# Shaping a minibinder against a Brachyspira lipocalin-like protein

The starting design is a helical minibinder of 91 residues that sits across two parts of its target, a lipocalin-like domain-containing protein from Brachyspira. Its first two helices lie along the target's N-terminal helix, while its third rests on the target's strands. All structures and binding effects here are computed, and only experiments could confirm them.

Target sequence: MSKKLLTIFSIILIFFAMSCNNKSTDSKGPDYTDPIDPPASRPLKDSQYVGKWYEEISNDRVIEIKQDGSIDLLDQTKVLASVSGTDVIKEGDAVFKATFSKEGQTAEIVLTFTNSTTGSMLLDKNNTITIVKK

Starting binder, which serves as the first lead: QPLNSSEKQILLIIIIVITTIILHIIIVIIEYEENGKNEKVLKKLIKELIEEIIIELTVAKKAIIKILNAPPPKFMEKFYYKREERRRRQQ

The predicted pose of the binder on its target:
């Protein structure tokens, strides 16, 4: 029956949709993705947000935004993962998205700045960390 | 506010379900007309339509729940676990 085939196809599409967020980035060499197709775009390069960012409550260093626009995700002094400045996506006036990847896993983090020294880091599932630049 | 990755996945699943339901209805209409607009055939087609929709909704529900309950990546677990412990103790 054609309806049963359509149902099976829809189930396959749902499974594919579930897989899109878990796309491995460790084999991204020749398939560098849009929206980073204009590789000269580095929205954080030389920005007022460059610097070392700390979690307000714990005073742990969690993010370093470098002059070239790249971002390091940190556990104090240990770099957990990094993103190139060309992979940072500007989604608003002071809203930036970065997708970190390591060992076949990815994490999407949204940085929202209130000024050049204060902001927030949104983790998945509505976990938010208040960050300050020192 | 931009949609996070999980919200985009859930939206895509919802779009797939809606599109598929529309296609099922179109198939029922075509088959009804091809069978001379027979009411007994229509009754059968509607019953089969409902059964297929229930299957699709069940699969979609399970997929959405799995996305919402997905564990964080291992390299991120310090940020989630330590944050949750501090928040819980301050209440």
């Amino acid at each position: 029956m054609s309806k049963k085939l359509l149902t099976i196809f829809s189930i396959i599409l749902i499974f594919f949709a579930m897989s899109c967020n878990n796309k491995s980035t460790d084999s991204k060499g020749p398939d560098y993705t849009d929206p980073i197709d204009p590789p000269a775009s580095r929205p954080l390069k030389d920005s007022q947000y460059v610097g070392k960012w700390y979690e307000e409550i714990s005073n742990d260093r969690v993010i370093e935004i470098k002059q070239d626009g790249s971002i390091d995700l940190l556990d104090q002094t240990k770099v957990l993962a990094s993103v190139s400045g060309t992979d940072v996506i500007k989604e608003g006036d002071a809203v930036f998205k970065a997708t970190f990847s390591k060992e076949g896993q990815t994490a999407e983090i949204v940085l929202t700045f209130t000024n050049s020294t204060t902001g927030s880091m949104l983790l998945d599932k509505n976990n938010t960390i208040t960050i300050v630049k020192k | 506010q931009p949609l996070n990755s999980s919200e985009k996945q859930i939206l895509l699943i919802i779009i797939i379900v809606i599109t598929t339901i529309i296609l099922h209805i179109i198939i029922v209409i075509i088959e009804y007309e091809e069978n001379g607009k027979n009411e007994k055939v229509l009754k059968k087609l509607i019953k089969e339509l409902i059964e297929e929709i229930i299957i699709e909704l069940t699969v979609a529900k399970k997929a959405i729940i799995k996305i919402l309950n997905a564990p964080p990546p291992k390299f991120m677990e310090k940020f989630y676990y330590k944050r949750e412990e501090r928040r819980r103790r301050q209440q």

## The start of helix 1 and the end of helix 2

What does Leu68Val do at the end of helix 2, where the leucine only grazes target Lys125?

Predicted binding is about the same, so the starting design stays. Valine makes no lasting contact, which suggests that this side chain contributes little.

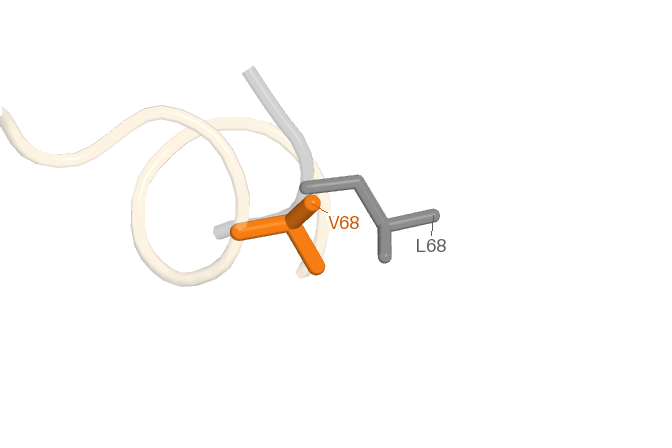
Leu68Val, with the old side chain gray and the new one orange; target residues, blue in other close-ups, are too distant to be drawn. The close-ups each come from a single predicted structure, whose polar contacts are dashed; the text counts only contacts that most of the models share.

How does Asn4Ser + Gln9Arg fare? Binder Asn4 brushes target Glu108, while Gln9 rests on target Asn21 and hydrogen-bonds to the backbone of Ala17 and Met18.

This mutant is a far better predicted binder and becomes the current lead. Ser4 settles against target Leu122 and Asp124 and bonds to the backbone of Lys125 and Asn126, while binder Ser5 and Ser6 gain hydrogen bonds to Asp124. Arg9 keeps the bond to target Met18 and touches Cys20. The small serine may let the loop nestle closer, although the two substitutions cannot be credited separately.

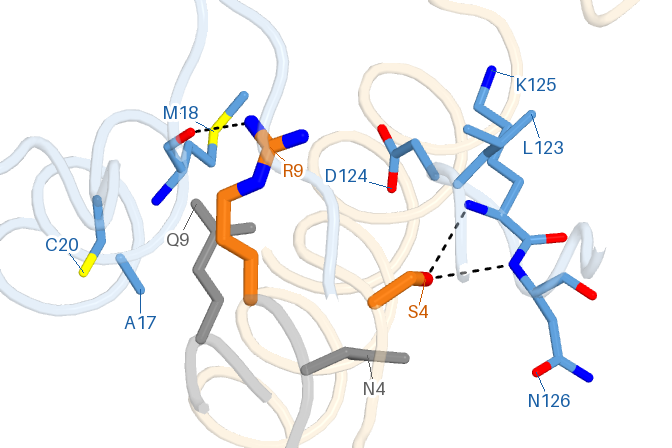
Asn4Ser + Gln9Arg, with target Ala17, Met18, Cys20 and Leu123 through Asn126.

What follows from Lys8Glu, which reverses a charge that pairs with target Glu108 but lies near target Lys97?

The modelled interface is no better or worse, and the substitution is left behind. Glu8 forms a salt bridge with Lys97 but now faces the like charge of Glu108. Each residue has one attractive and one repulsive neighbour, so the effects probably cancel.

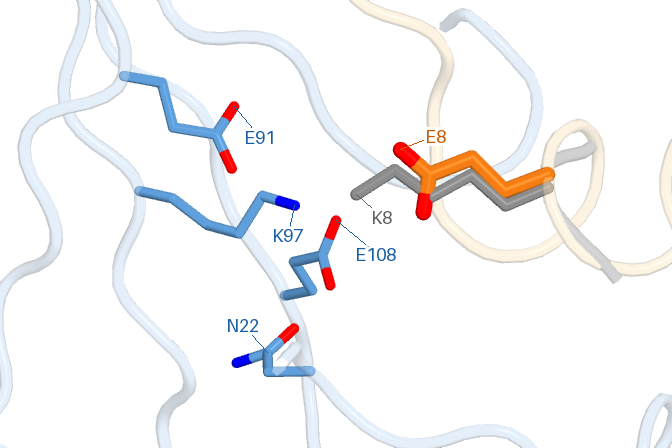
Lys8Glu among target Asn22, Glu91, Lys97 and Glu108.

## Along the target's helix and across its strands

What is the effect of His24Lys + Lys78Asn? Binder His24 touches target Lys3 and Leu6 and hydrogen-bonds to Thr7, while Lys78 forms a salt bridge with target Asp75.

The pair is predicted to improve binding, and both substitutions are carried forward. Lys24 lies along target Leu6 and Thr7 and keeps the hydrogen bond, whereas Asn78 hardly reaches Asp75. Lysine's long carbon chain and polar tip may suit the mixed surface at position 24, but this mutant alone cannot assign the gain.

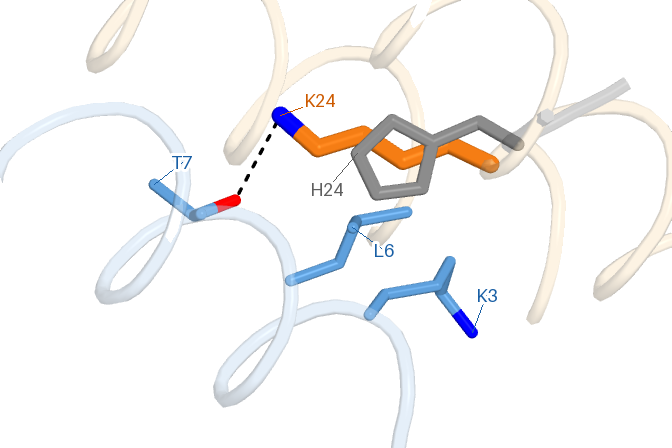
His24Lys beside target Lys3, Leu6 and Thr7.

What happens with Ile55Met + Phe75Leu? Binder Ile55 leans on target Thr7, and Phe75 sits among target Ala81, Phe100, Lys102 and Gln105 through Ala107.

The modelled interface deteriorates sharply, and the current lead stands. The mutant cannot be placed reliably on the target, so its contacts are unknown. Leucine may fill the ring's pocket poorly, though Met55 could also contribute.

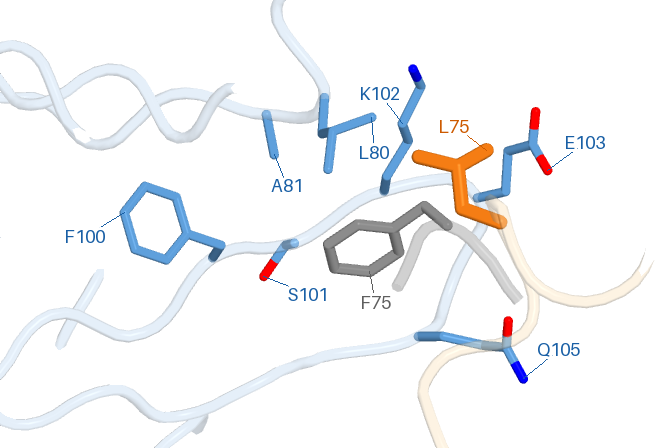
Phe75Leu laid onto the earlier design's pose, with target Leu80, Ala81, Phe100, Lys102 and Gln105.

Does Leu45Phe + Leu49Met alter things around target Lys3, which binder Leu49 touches and Leu45 only skims?

Predicted binding is essentially unchanged, and neither substitution is kept. Met49 touches Lys3 as the leucine did, and Phe45 remains at the fringe. The larger ring apparently finds no extra surface to cover.

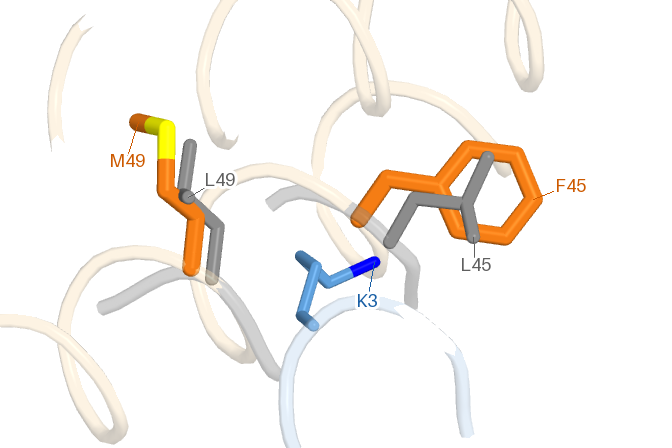
Leu45Phe + Leu49Met near target Lys3.

What about Tyr80Asp + Arg87His? Binder Tyr80 lies against target Leu123, and Arg87 touches and hydrogen-bonds to target Asn127.

This is a poorer predicted binder and is set aside. Asp80 makes only glancing contact with Leu123 and Asn127, and His87 has no stable partner. Both side chains are shorter, and a carboxylate is a poor match for leucine, so either substitution could explain the loss.

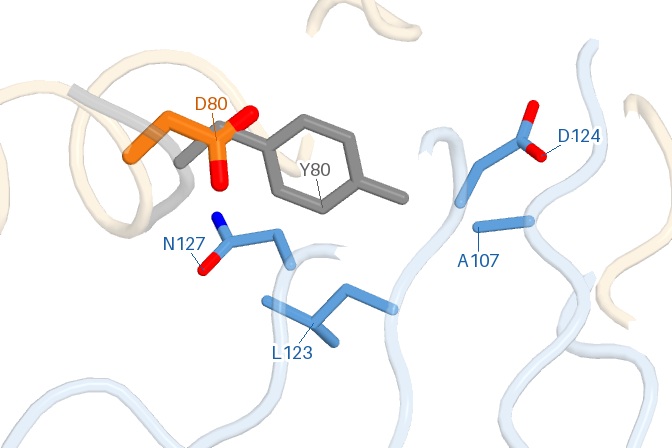
Tyr80Asp with target Ala107, Leu123, Asp124 and Asn127.

How does the design respond to Thr20Met + Glu56Asp? Binder Thr20 contacts target Leu6 and Ser10, and Glu56 both touches and hydrogen-bonds to that serine.

Together they are predicted to impair binding, so the current lead remains. Met20 contacts target Phe9 in place of Leu6, Asp56 keeps the bond to Ser10 without the packing, and binder Ile16 loses target Ile14. Lengthening one side chain while shortening the other may disturb the fit between the helices.

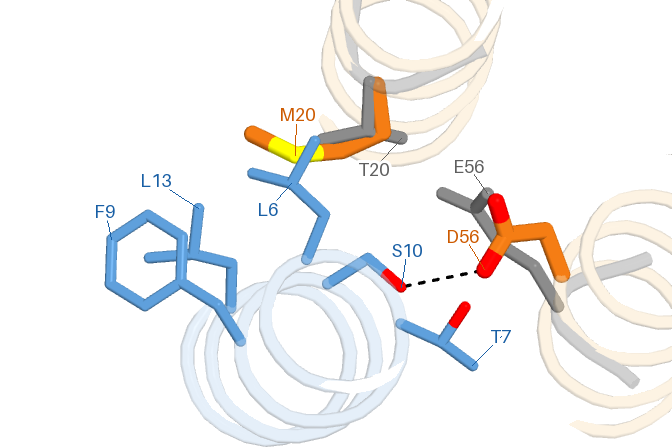
Thr20Met + Glu56Asp along target Leu6, Thr7, Phe9, Ser10 and Leu13.

What does Lys24Glu do, given that the lysine lies on target Leu6 and Thr7 and bonds to the latter?

The modelled interface deteriorates, and Lys24 is retained. Glu24 still bonds to Thr7 and touches target Lys3 and Leu6, but binder Glu52 loses contact with Lys3, and binder Glu56 loses its bond to target Ser10. Although an acid looks attractive near a target lysine, it may repel the binder's own glutamates.

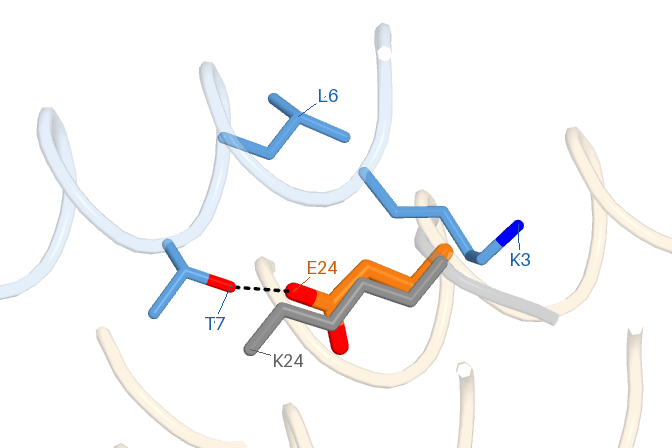
Lys24Glu beside target Lys3, Leu6 and Thr7.

What comes of Asn78Lys, which returns the original residue where asparagine scarcely meets target Asp75?

The mutant is a better predicted binder and takes over as the current lead. Lys78 restores the salt bridge with Asp75 and lies against target Leu80, so both charge and reach probably help. This also implies that His24Lys supplied the gain when it was paired with Lys78Asn.

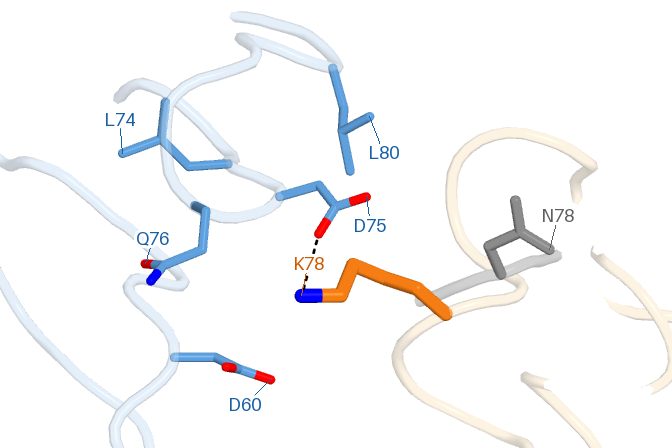
Asn78Lys with target Asp60, Leu74, Asp75, Gln76 and Leu80.

How does Lys8Ile + Leu23Asn compare? Binder Lys8 pairs with target Glu108 near Lys97, and Leu23 rests against target Leu6.

It is predicted to impair binding severely and is dropped. The binder shifts on the target, leaving Ile8 without a steady partner and Asn23 just brushing target Phe9. Removing a salt bridge and making a hydrophobic contact polar are both plausible causes.

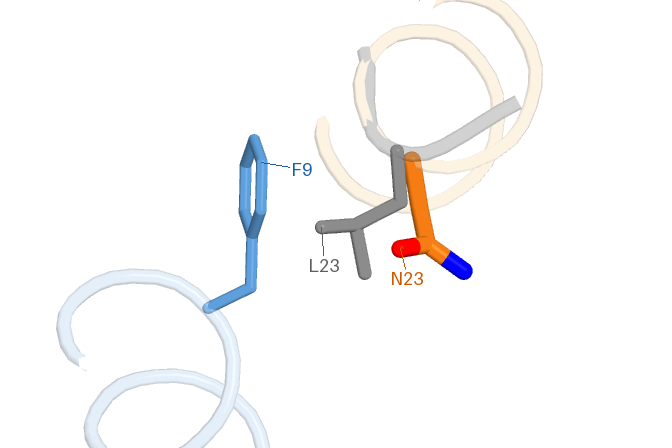
Leu23Asn near target Phe9, with the old binder laid onto the new pose.

## The strand surface beneath helix 3

What does Phe75Ile do on its own? In the current lead, the ring is surrounded by target Leu73, Ala81, Phe100, Lys102, Gln105 and Ala107.

The result is a far poorer predicted binder, with no dependable placement on the target, and Phe75 stays. Hydrophobicity alone seems insufficient here: a short, branched side chain probably cannot fill the space as a flat ring does.

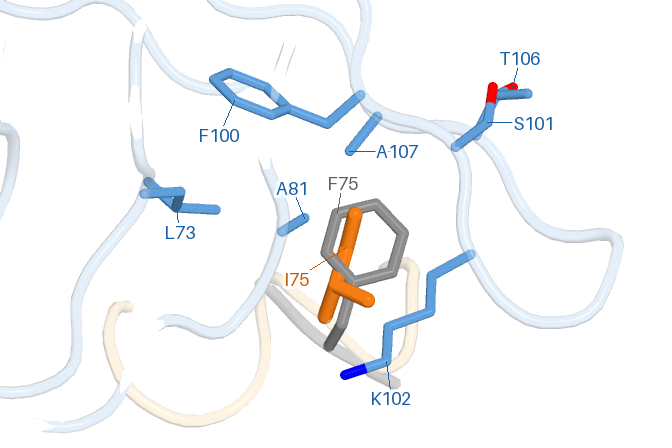
Phe75Ile among target Leu73, Ala81, Phe100, Lys102 and Ala107.

And Lys74Gln + Phe75Trp, which puts a larger ring in that pocket and replaces a lysine whose backbone bonds to target Gln105?

The modelled interface deteriorates greatly, and the mutant is not kept. Gln74 preserves the backbone bond. Trp75 bonds to the backbone of target Lys102 and reaches Leu80, but loses Leu73 and Gln105, while binder Pro2 and Ser4 lose their packing against target Leu122. The pocket seems to favor phenylalanine's size and shape, though an effect of Gln74 cannot be excluded.

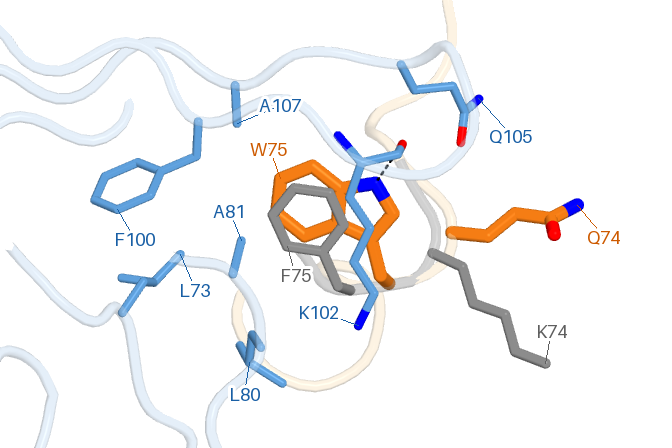
Lys74Gln + Phe75Trp with target Leu73, Leu80, Ala81, Phe100, Lys102, Gln105 and Ala107.

Where does Lys24Met + Pro73His take the design? Binder Lys24 now touches target Lys3, Leu6 and Thr7, bonding to Thr7, and Pro73 sits against target Gln105.

Predicted binding is much poorer, so neither substitution is adopted. No trustworthy pose emerges to explain why. Methionine lacks lysine's charged, hydrogen-bonding tip, and losing proline may loosen the loop before helix 3.

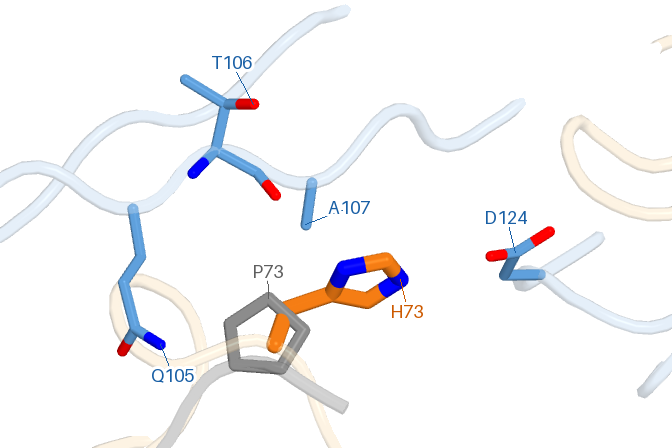
Pro73His laid onto the earlier design's pose, with target Gln105, Thr106, Ala107 and Asp124.

## Around target Ser10 and the Lys125 loop

What happens with Glu56Lys + Leu68Glu? Binder Glu56 touches and bonds to target Ser10, and the backbone of Leu68 now bonds to target Lys125.

This mutant is a much poorer predicted binder and is discarded. The pose moves, and Lys56 finds no lasting contact, while Glu68 keeps the backbone bond. The earlier tolerance of valine at position 68 points toward Lys56 as the cause, but a new charge at 68 could matter too.

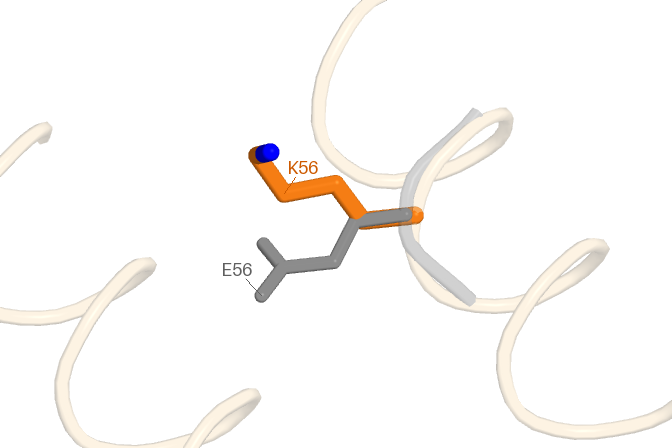
Glu56Lys, with the old binder laid onto the new pose and no target residue near enough to draw.

What does Arg83Gln change in helix 4, where the arginine has no steady target partner in the current lead?

It is predicted to impair binding, and Arg83 stays. Gln83 gains a contact with target Asn127, while binder Ser4 and Glu7 lose bonds to the backbone of target Asn126 and Lys125, respectively. The local contacts do not explain the result.

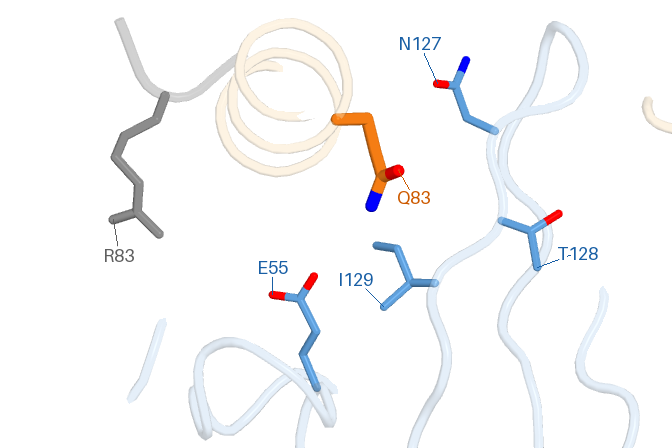
Arg83Gln with target Glu55, Asn127, Thr128 and Ile129, the old binder laid onto the new pose.

How does Ser4Asn + Glu56Arg turn out? Binder Ser4 touches target Leu122 and Asp124 and bonds to the backbone of Lys125 and Asn126, while Glu56 bonds to target Ser10.

The modelled interface deteriorates drastically, leaving no reliable pose, and the current lead holds. Asparagine may crowd the loop contact, and arginine, like lysine, reverses the charge at position 56. Their shares of the loss cannot be separated.

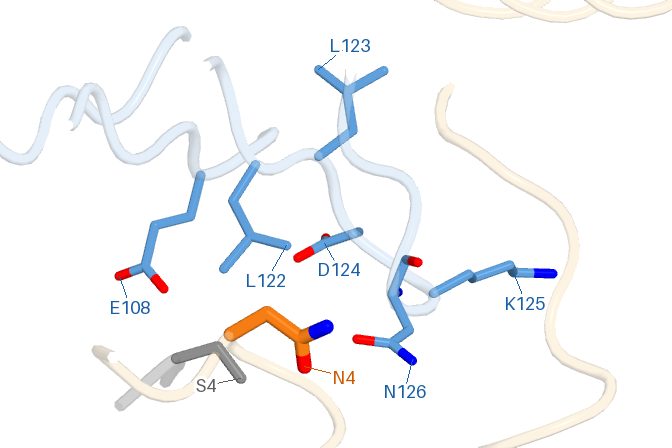
Ser4Asn with target Glu108 and Leu122 through Asn126.

## The interface as a whole

The best design carries Asn4Ser + Gln9Arg + His24Lys, with Lys78 back in place. It is a far better predicted binder than the starting design, and its interface is modelled with confidence.

Its sequence: QPLSSSEKRILLIIIIVITTIILKIIIVIIEYEENGKNEKVLKKLIKELIEEIIIELTVAKKAIIKILNAPPPKFMEKFYYKREERRRRQQ

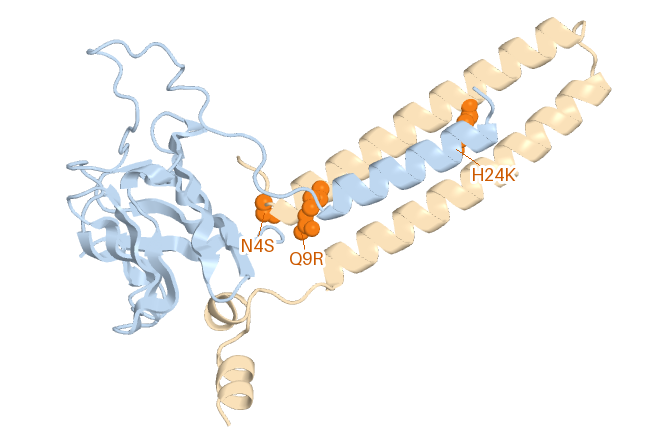
The final complex, with the target pale blue, the binder pale orange and side chains that differ from the start as orange spheres.

On the target's strands, the predictions favor phenylalanine at binder position 75, since every mutant with a smaller or larger residue there fares far worse. Nearby, they favor a lysine at 78 that reaches target Asp75. Binder Met76, Phe79 and Tyr80 extend the hydrophobic contact, although the first two are untested.

Along the target's helix, the modelled interface uses a largely nonpolar stripe that includes binder Ile16, Thr20, Leu23 and Val59. Beside it, the predictions favor lysine at 24 against target Thr7 and glutamate at 56 against target Ser10, though position 56 changes only in paired substitutions. Near the binder's N-terminus, they favor a small, polar Ser4 against the target's Lys125 loop, together with Arg9.

The predictions argue against an acid at binder position 24 and glutamine at 83. Less directly, they also discourage short polar residues at 23 or 80, a positive charge at 56 and the loss of Pro73. The hydrophobic exchanges at 45, 49 and 68 and the charge reversal at 8 make little predicted difference.